User: The target is a PEBP-like protein from Magnaporthales. What chemical problem does this site pose for an 86-residue minibinder?

Target: MWPSSLLSWALLGGLVAGQAPARFTPSVSKHLNVVYGSKAVKPPGTSFTKAETARIPTFGLNETLTGTYLFIMIDLDVQLGTGGARQPLLHAMIRDVKATGQTHAGGFAILGSTQNGPSSYFGPSPPAERPPYPHSYVFLLYEQPAGFAVPASQRQTVSSRFNFNMAAFAQAANLTVPLAGNYLNVTGV

Starting binder: RRYRLEIRIELEEEPDDEDGDSVLKLHIEFYFEDGDELSYGDFTYIIDKDFDIDKIIEQLFYLVNHYFPDVDEDEFKEVIYEALNQ

In silico complex, binder last:
Amino acid sequence: MWPSSLLSWALLGGLVAGQAPARFTPSVSKHLNVVYGSKAVKPPGTSFTKAETARIPTFGLNETLTGTYLFIMIDLDVQLGTGGARQPLLHAMIRDVKATGQTHAGGFAILGSTQNGPSSYFGPSPPAERPPYPHSYVFLLYEQPAGFAVPASQRQTVSSRFNFNMAAFAQAANLTVPLAGNYLNVTGV
Amino acid sequence: RRYRLEIRIELEEEPDDEDGDSVLKLHIEFYFEDGDELSYGDFTYIIDKDFDIDKIIEQLFYLVNHYFPDVDEDEFKEVIYEALNQ
């Protein structure tokens, strides 16, 4: 017996593309609006330059938000030394993110924070690789738990940014699933 | 082009279940100004008994080299070693 709902589920699963690269964990299906100047990250995987991403983007969701959130940005593709594994590098972790009360011209509620940390935004600057290798920069939005602080086990990686494992951080910090995500690519020149 | 690399060594008490032990931190700040654009980064390593200076130099130089392409790796390494031996 082949109910049409099973076909619908398979088609929906296949049509609901992730907002982060498939190789990245956790997966996330809800789109986070991310805009640098007049250029939106849409679709996920849009190419940007170092100059276009030098400053923290405008970001938010299409719905009214009343909570406190955590904004995270990760380069998935740092490679130290020739032939080394690609490792994640933390580019931003901004706490106490809230609705600003402003609406972007694109129609989403703008989120922001008066905090710059625990890891301040610094823009993509991937090396010029041969052959060229686009680095994927993933954005995630989480609900921030009450009493949030960087867990002791995660302090080194959050402060040094290298080898930042999102799944390990989420477990240690008691984060739920990500509310929304996106990603962009930057290739070093 | 204008750039500034600043290296600070900080002694800081780190709370750990009322242990109160001091923690030495290596703090790196850098600024890069190219025309009207300003790039800034800050990075902190906690220096403990398992501290691997050569690994940290490799990681930090990866970042520094992209903002300061004229910085020599051996010269950078010496600056870090001198900061740690003060």

Reply: The site is largely loops and short helical stretches, mixing oily side chains with serines and arginines. A binder must cover the oily parts without stranding polar groups away from water. All structures and binding effects discussed here are computed, not measured.

User: What does Asp42→Tyr + Leu63→Ile do to the binder? The starting design has no reliable pose, so neither residue has known partners.

Reply: Predicted affinity falls. The variant has no reliable pose either, so contacts cannot explain why. The starting design remains the current lead.

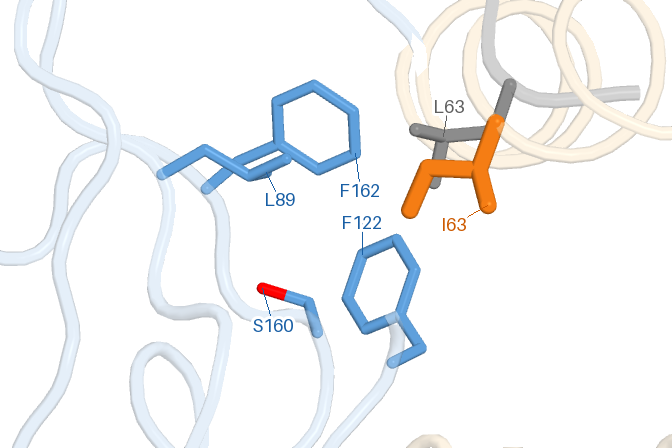
Leu63→Ile near target Phe122 and Phe162, with the old side chain gray, the new one orange and target residues blue. The close-ups each come from a single predicted structure, whose polar contacts are dashed; only those that persist from model to model count as bonds in the text.

User: What about Ser39→Trp in the third strand + His66→Gln + Tyr67→Phe in the helix, again without known partners?

Reply: Predicted affinity rises sharply, and this becomes the current lead. Trp39 lies against the target's Phe122 and Ser125 and hydrogen-bonds to its Gly123 backbone. Gln66 rests on target Ser125 and Pro127, while Phe67 grazes Lys50 and Ser125. Added nonpolar surface probably helps grip this loop, though no edit can be credited alone.

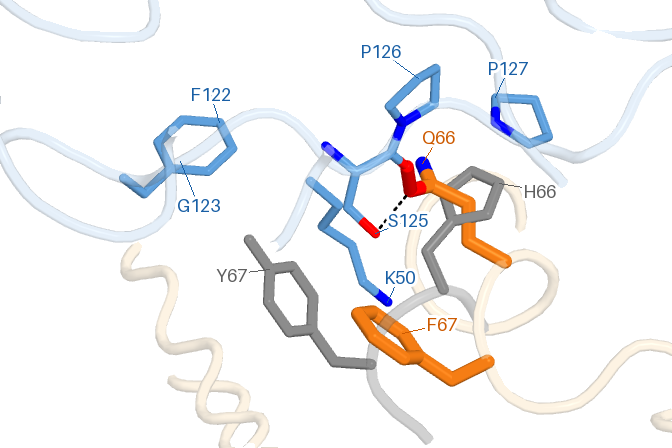
His66→Gln + Tyr67→Phe beside target Phe122, Ser125 and Pro127.

User: And Leu38→Trp + Phe43→Thr + Tyr45→Leu, all in the third strand? Leu38 brushes target Ala54 and Arg55, Phe43 meets Phe122, Arg161 and Phe162, and Tyr45 covers Ser160.

Reply: The modelled interaction gets much weaker, and no dependable pose remains. Removing two aromatic rings from the contact face is a plausible cause. The lead stands.

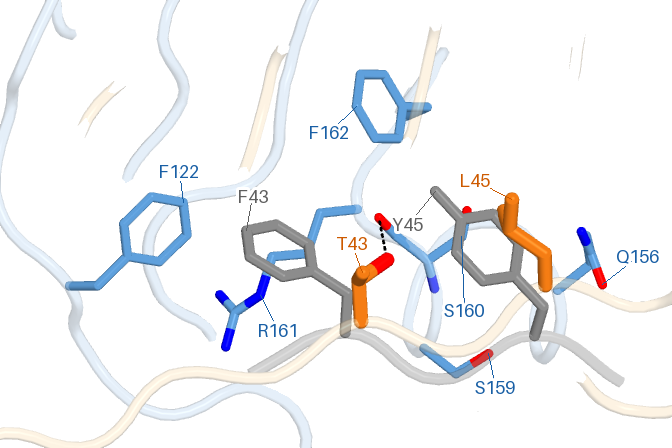
Phe43→Thr + Tyr45→Leu near target Phe122, Ser160, Arg161 and Phe162.

User: How does Asp34→Glu + Tyr40→Ser + Tyr45→Trp fare? Asp34 has no lasting partner, Tyr40 grazes target Phe122, and Tyr45 sits on Ser160.

Reply: Predicted affinity is higher, and all three edits are kept. Trp45 spans target Ser159, Ser160 and Phe162, while Glu34 and Ser40 make no regular contact. The binder shifts: its Ile46 reaches target Ser159 and its Asp48 bonds to Gln156, but its Asp42 and Phe43 give up contacts around Arg161 and Phe122. The broader indole ring may drive the gain.

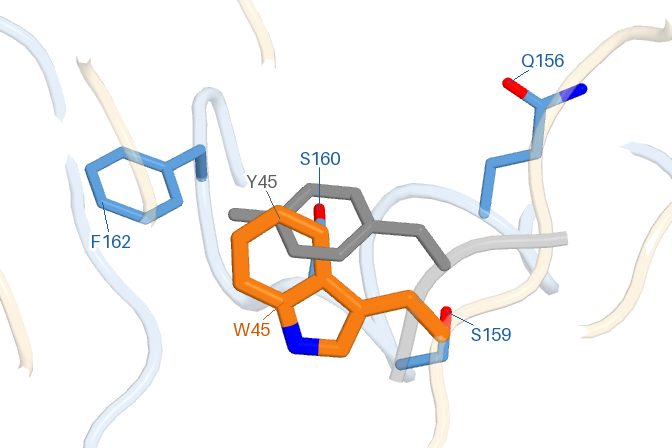
Tyr45→Trp beside target Ser159, Ser160 and Phe162.

User: What happens with Ile28→Leu + Thr44→Ile? Ile28, in the second strand, has no stable target contact, and Thr44 just reaches target Ser159.

Reply: The modelled interaction gets stronger, making this the current lead. Leu28 stays off the target, while Ile44 forms main-chain hydrogen bonds with target Ser159 and Ser160. The pose moves again, bringing binder Phe30 onto target Phe122 and binder Asp36 and Glu37 to Arg55 and Ala54, as Trp45 and Ile46 leave Ser159. Isoleucine's side chain cannot hydrogen-bond, so the edits may work by repositioning the strand.

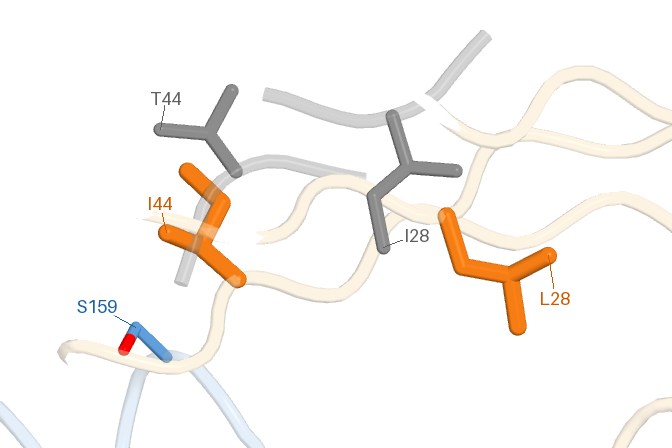
Thr44→Ile + Ile28→Leu, shown with target Ser159.

User: Consider Trp45→Met + Glu58→Phe + Phe67→Tyr. Trp45 covers target Ser160 and Phe162, Glu58 leans on Leu80, and Phe67 meets Phe122 and Ser125.

Reply: This is predicted to be strongly deleterious, with no credible pose, so the lead stays. Methionine lacks the indole's flat face, and tyrosine may push a hydroxyl into a tight space. Either could contribute.

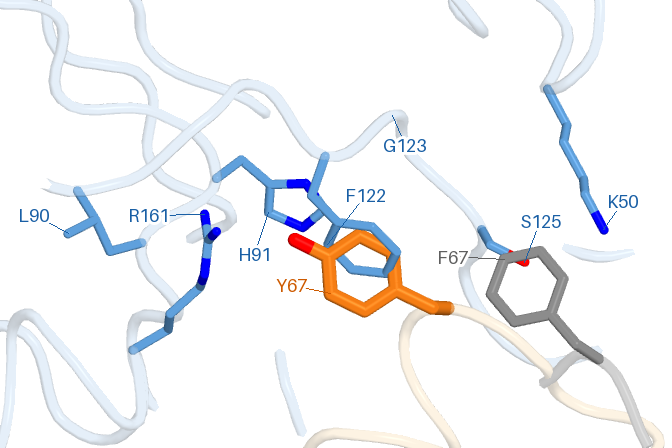
Phe67→Tyr, overlaid on the lead's pose, near target Phe122, Gly123 and Ser125.

User: And Ile46→Asn + Gln59→Gly + Gln66→Trp? Ile46 touches target Gln156 and bonds to it through the backbone, Gln59 lies on Phe162, and Gln66 on Pro127.

Reply: Predicted affinity falls steeply and the pose becomes uncertain, so the edits are dropped. Glycine tends to destabilize helices, asparagine suits strands less than isoleucine does, and tryptophan may crowd the target's proline-rich loop.

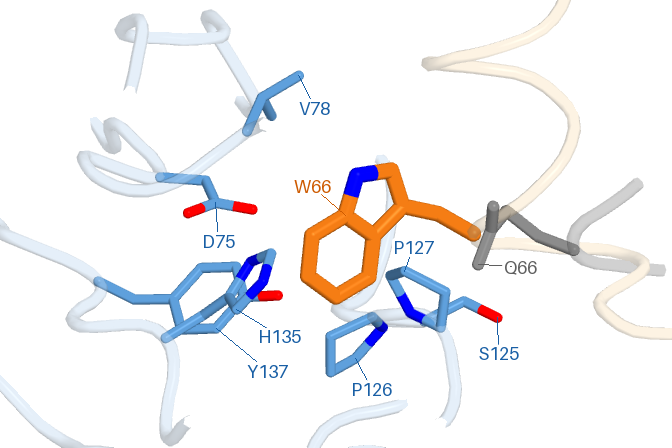
Gln66→Trp, overlaid on the lead's pose, near target Ser125, Pro127 and His135.

User: What of Phe43→Ile + Gln59→Phe + Phe67→Asn? Phe43 now contacts target Phe122 and Arg161, Gln59 contacts Phe162, and Phe67 contacts Phe122 and Ser125.

Reply: Predicted affinity is far lower, with no trustworthy pose, and the lead is unchanged. Both edited phenylalanines lie against target Phe122, so their loss probably breaks up an aromatic cluster.

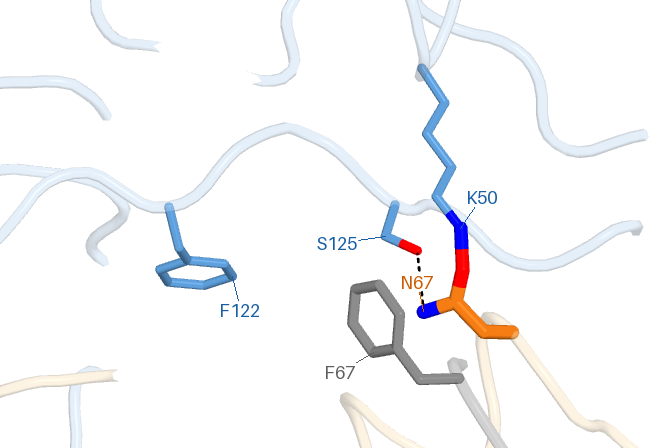
Phe67→Asn near target Lys50, Phe122 and Ser125.

User: How about Glu37→Thr + Ser40→Tyr + Tyr62→Gln? Glu37 touches target Ala54 and forms a salt bridge with Arg55. Ser40 skims Tyr121 and Phe122, and the helix's Tyr62 nestles among Val78, Leu80, Pro127 and Phe162.

Reply: The modelled interaction gets far weaker, so the lead holds. Thr37 only brushes target Ala54, and both the salt bridge and binder Asp36's bond to Arg55 disappear. Tyr40 gains nothing over serine. Gln62 keeps target Leu80 and bonds to the Gly81 backbone, which seems poor compensation for a ring filling a hydrophobic pocket.

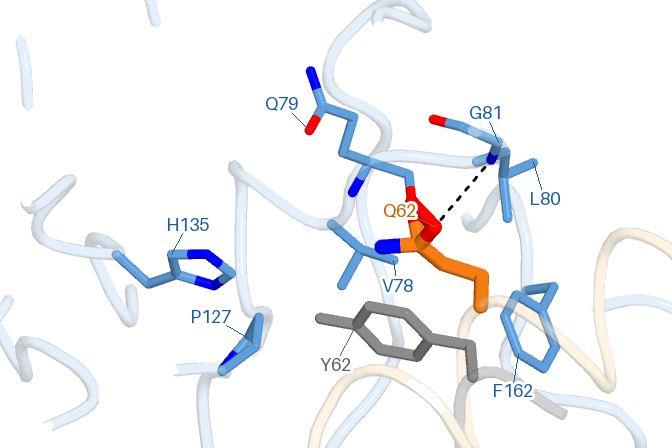
Tyr62→Gln near target Val78, Leu80, Gly81, Pro127 and Phe162.

User: And Glu37→Asp + Phe51→His? Glu37 pairs with target Arg55, while the binder's Phe51, in a loop, has no consistent partner.

Reply: The pair is predicted to be about neutral and is not adopted. The shorter Asp37 loses the salt bridge and only grazes target Ala51, Ala54 and Arg55. His51 packs against and hydrogen-bonds to target Gln156, while binder Ile46 stops packing there. Gains and losses may cancel.

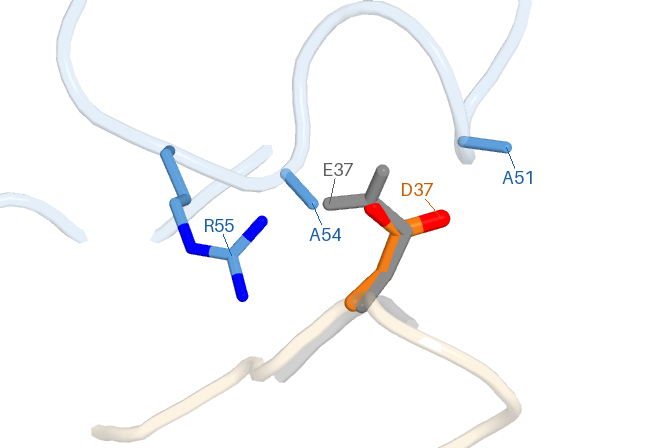
Glu37→Asp beside target Ala51, Ala54 and Arg55.

User: What does Asp42→Gly + Phe51→Tyr + Gln66→Asn do? Asp42 hydrogen-bonds to target Ser120 and holds Arg161 by a salt bridge and a backbone bond. Phe51 is free of the target, and Gln66 rests on Pro127.

Reply: Predicted affinity falls a long way, and the lead is retained. Gly42 and Tyr51 have no lasting contacts, and Asn66 moves to target Ser125. The binder slides: its Ile46 gains a bond to target Ser159, but its Phe30, Asp36 and Glu37 lose contacts. Removing Asp42's polar anchor is a likely contributor.

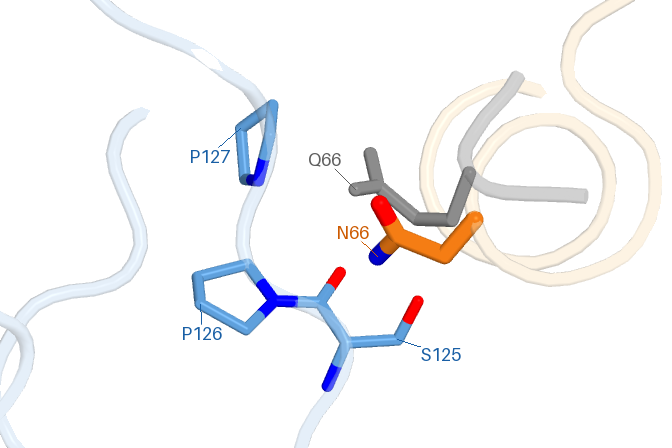
Gln66→Asn beside target Ser125, Pro126 and Pro127.

User: What about Ser40→Ala + Ile46→Glu + Tyr62→Trp? Ser40 skims target Tyr121 and Phe122, Ile46 meets Gln156, and Tyr62 occupies the pocket by Val78 and Leu80.

Reply: These edits are predicted to be highly deleterious and are discarded. No pose is reliable. Tryptophan may be too large for the pocket, or glutamate may unsettle the strand.

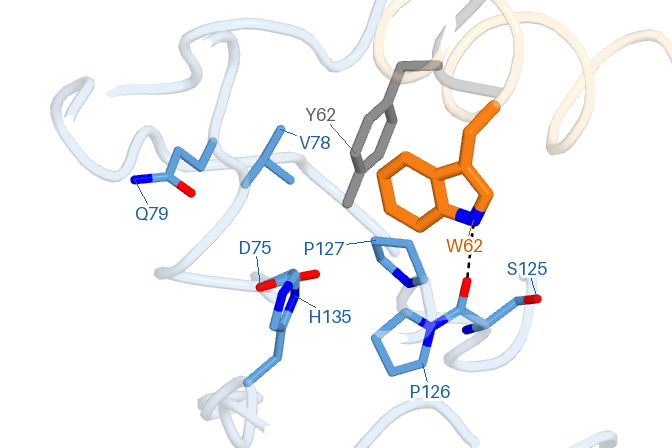
Tyr62→Trp near target Val78, Pro127 and His135.

User: And Arg8→Glu + Glu37→Asp? Arg8, in the first strand, has no regular target contact, and Glu37 bridges to target Arg55.

Reply: Predicted affinity is lower, so the lead stays. Asp37 again lacks the salt bridge, and Glu8 remains off the target. Binder Trp39 gains a bond to the target's Pro124 backbone, but binder Asp42 loses Ser120 and Arg161. Since Asp37 also appears in a neutral variant, the charge reversal may act indirectly, or His51 may have been compensating there.

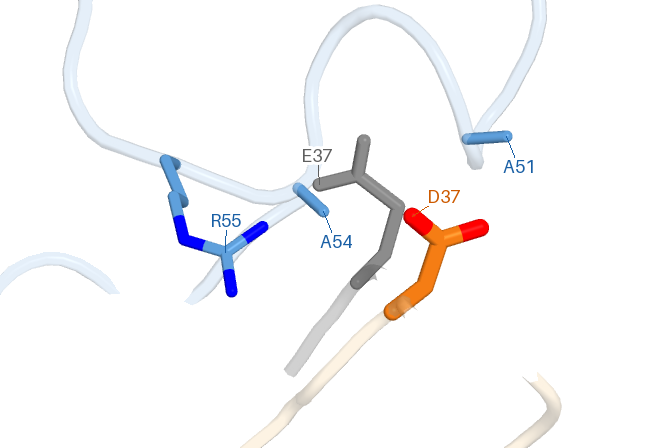
Glu37→Asp near target Ala51, Ala54 and Arg55.

User: How does Phe43→Tyr + Gln59→Glu + Leu63→Phe fare? Phe43 lies on target Phe122 and Arg161, Gln59 on Phe162, and Leu63 against both phenylalanines.

Reply: The modelled interaction gets much weaker and no convincing pose emerges, leaving the lead in place. An extra hydroxyl, a charge and a bulkier ring all arrive at one hydrophobic patch, which may have little tolerance for them.

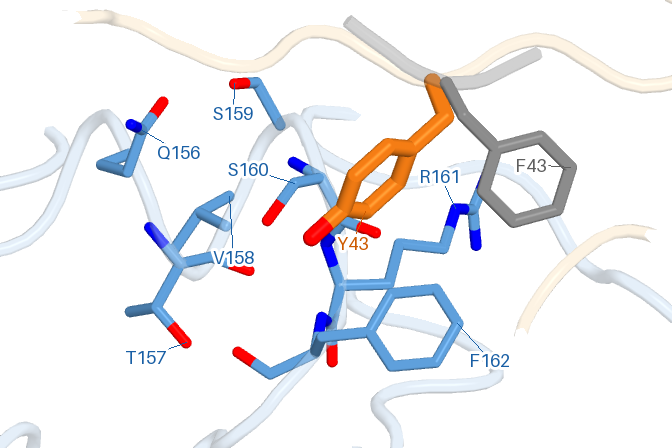
Phe43→Tyr, overlaid on the lead's pose, near target Ser160, Arg161 and Phe162.

User: And Ser40→Lys + Phe43→Tyr + Ile44→Glu? Ser40 skims target Tyr121 and Phe122, Phe43 meets Phe122 and Arg161, and Ile44's backbone bonds to Ser159 and Ser160.

Reply: Predicted affinity is much lower, without a dependable pose, and the lead stands. Tyr43 is shared with the previous variant, which casts suspicion on its hydroxyl, though the new charges could also disturb the strand.

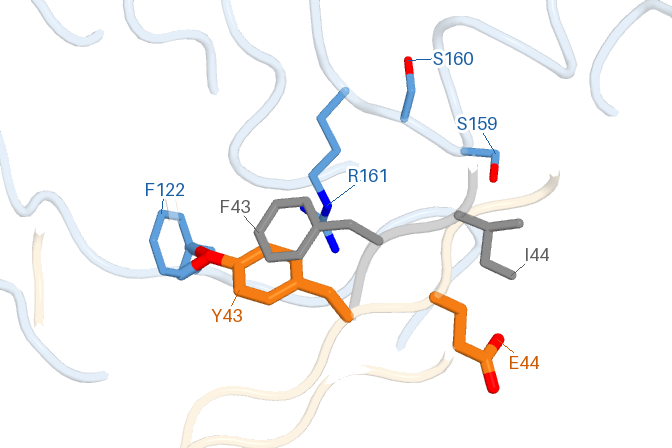
Phe43→Tyr + Ile44→Glu near target Phe122, Ser159, Ser160 and Arg161.

User: Which design is best overall?

Reply: It carries Ile28→Leu + Asp34→Glu + Ser39→Trp + Tyr40→Ser + Thr44→Ile + Tyr45→Trp + His66→Gln + Tyr67→Phe. Its predicted affinity is far higher than the starting design's, and its interface is modelled with confidence.

Final binder: RRYRLEIRIELEEEPDDEDGDSVLKLHLEFYFEEGDELWSGDFIWIIDKDFDIDKIIEQLFYLVNQFFPDVDEDEFKEVIYEALNQ

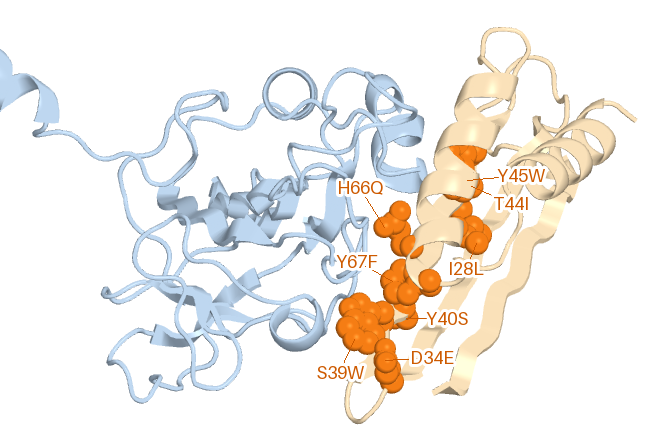
The whole final complex, with the target pale blue, the binder pale orange and side chains that differ from the start as orange spheres.

User: So what does this target want from a binder?

Reply: The predictions favor a hydrophobic center over target Phe122 and Phe162, formed by binder Phe30, Phe43, Trp45, Leu63 and Phe67, with neutral Gln59 alongside. Binder Tyr62 fills the pocket by target Val78, Leu80 and Pro127, Gln66 rests on Pro127, and Trp39 covers Lys50, Ala51, Ala54 and Gly123.

Around that center they favor acids facing the target's arginines: binder Asp42 with Arg161, Glu37 with Arg55, and Asp16 with Arg155. Isoleucines at binder positions 44 and 46 suit a strand whose backbone bonds to target Ser159, Ser160 and Gln156.

They disfavor variants that replace the central aromatics, even phenylalanine with tyrosine, resize Tyr62, remove Asp42, or put polar side chains at 44 or 46. Because the edits come in groups, these are patterns across variants rather than isolated effects.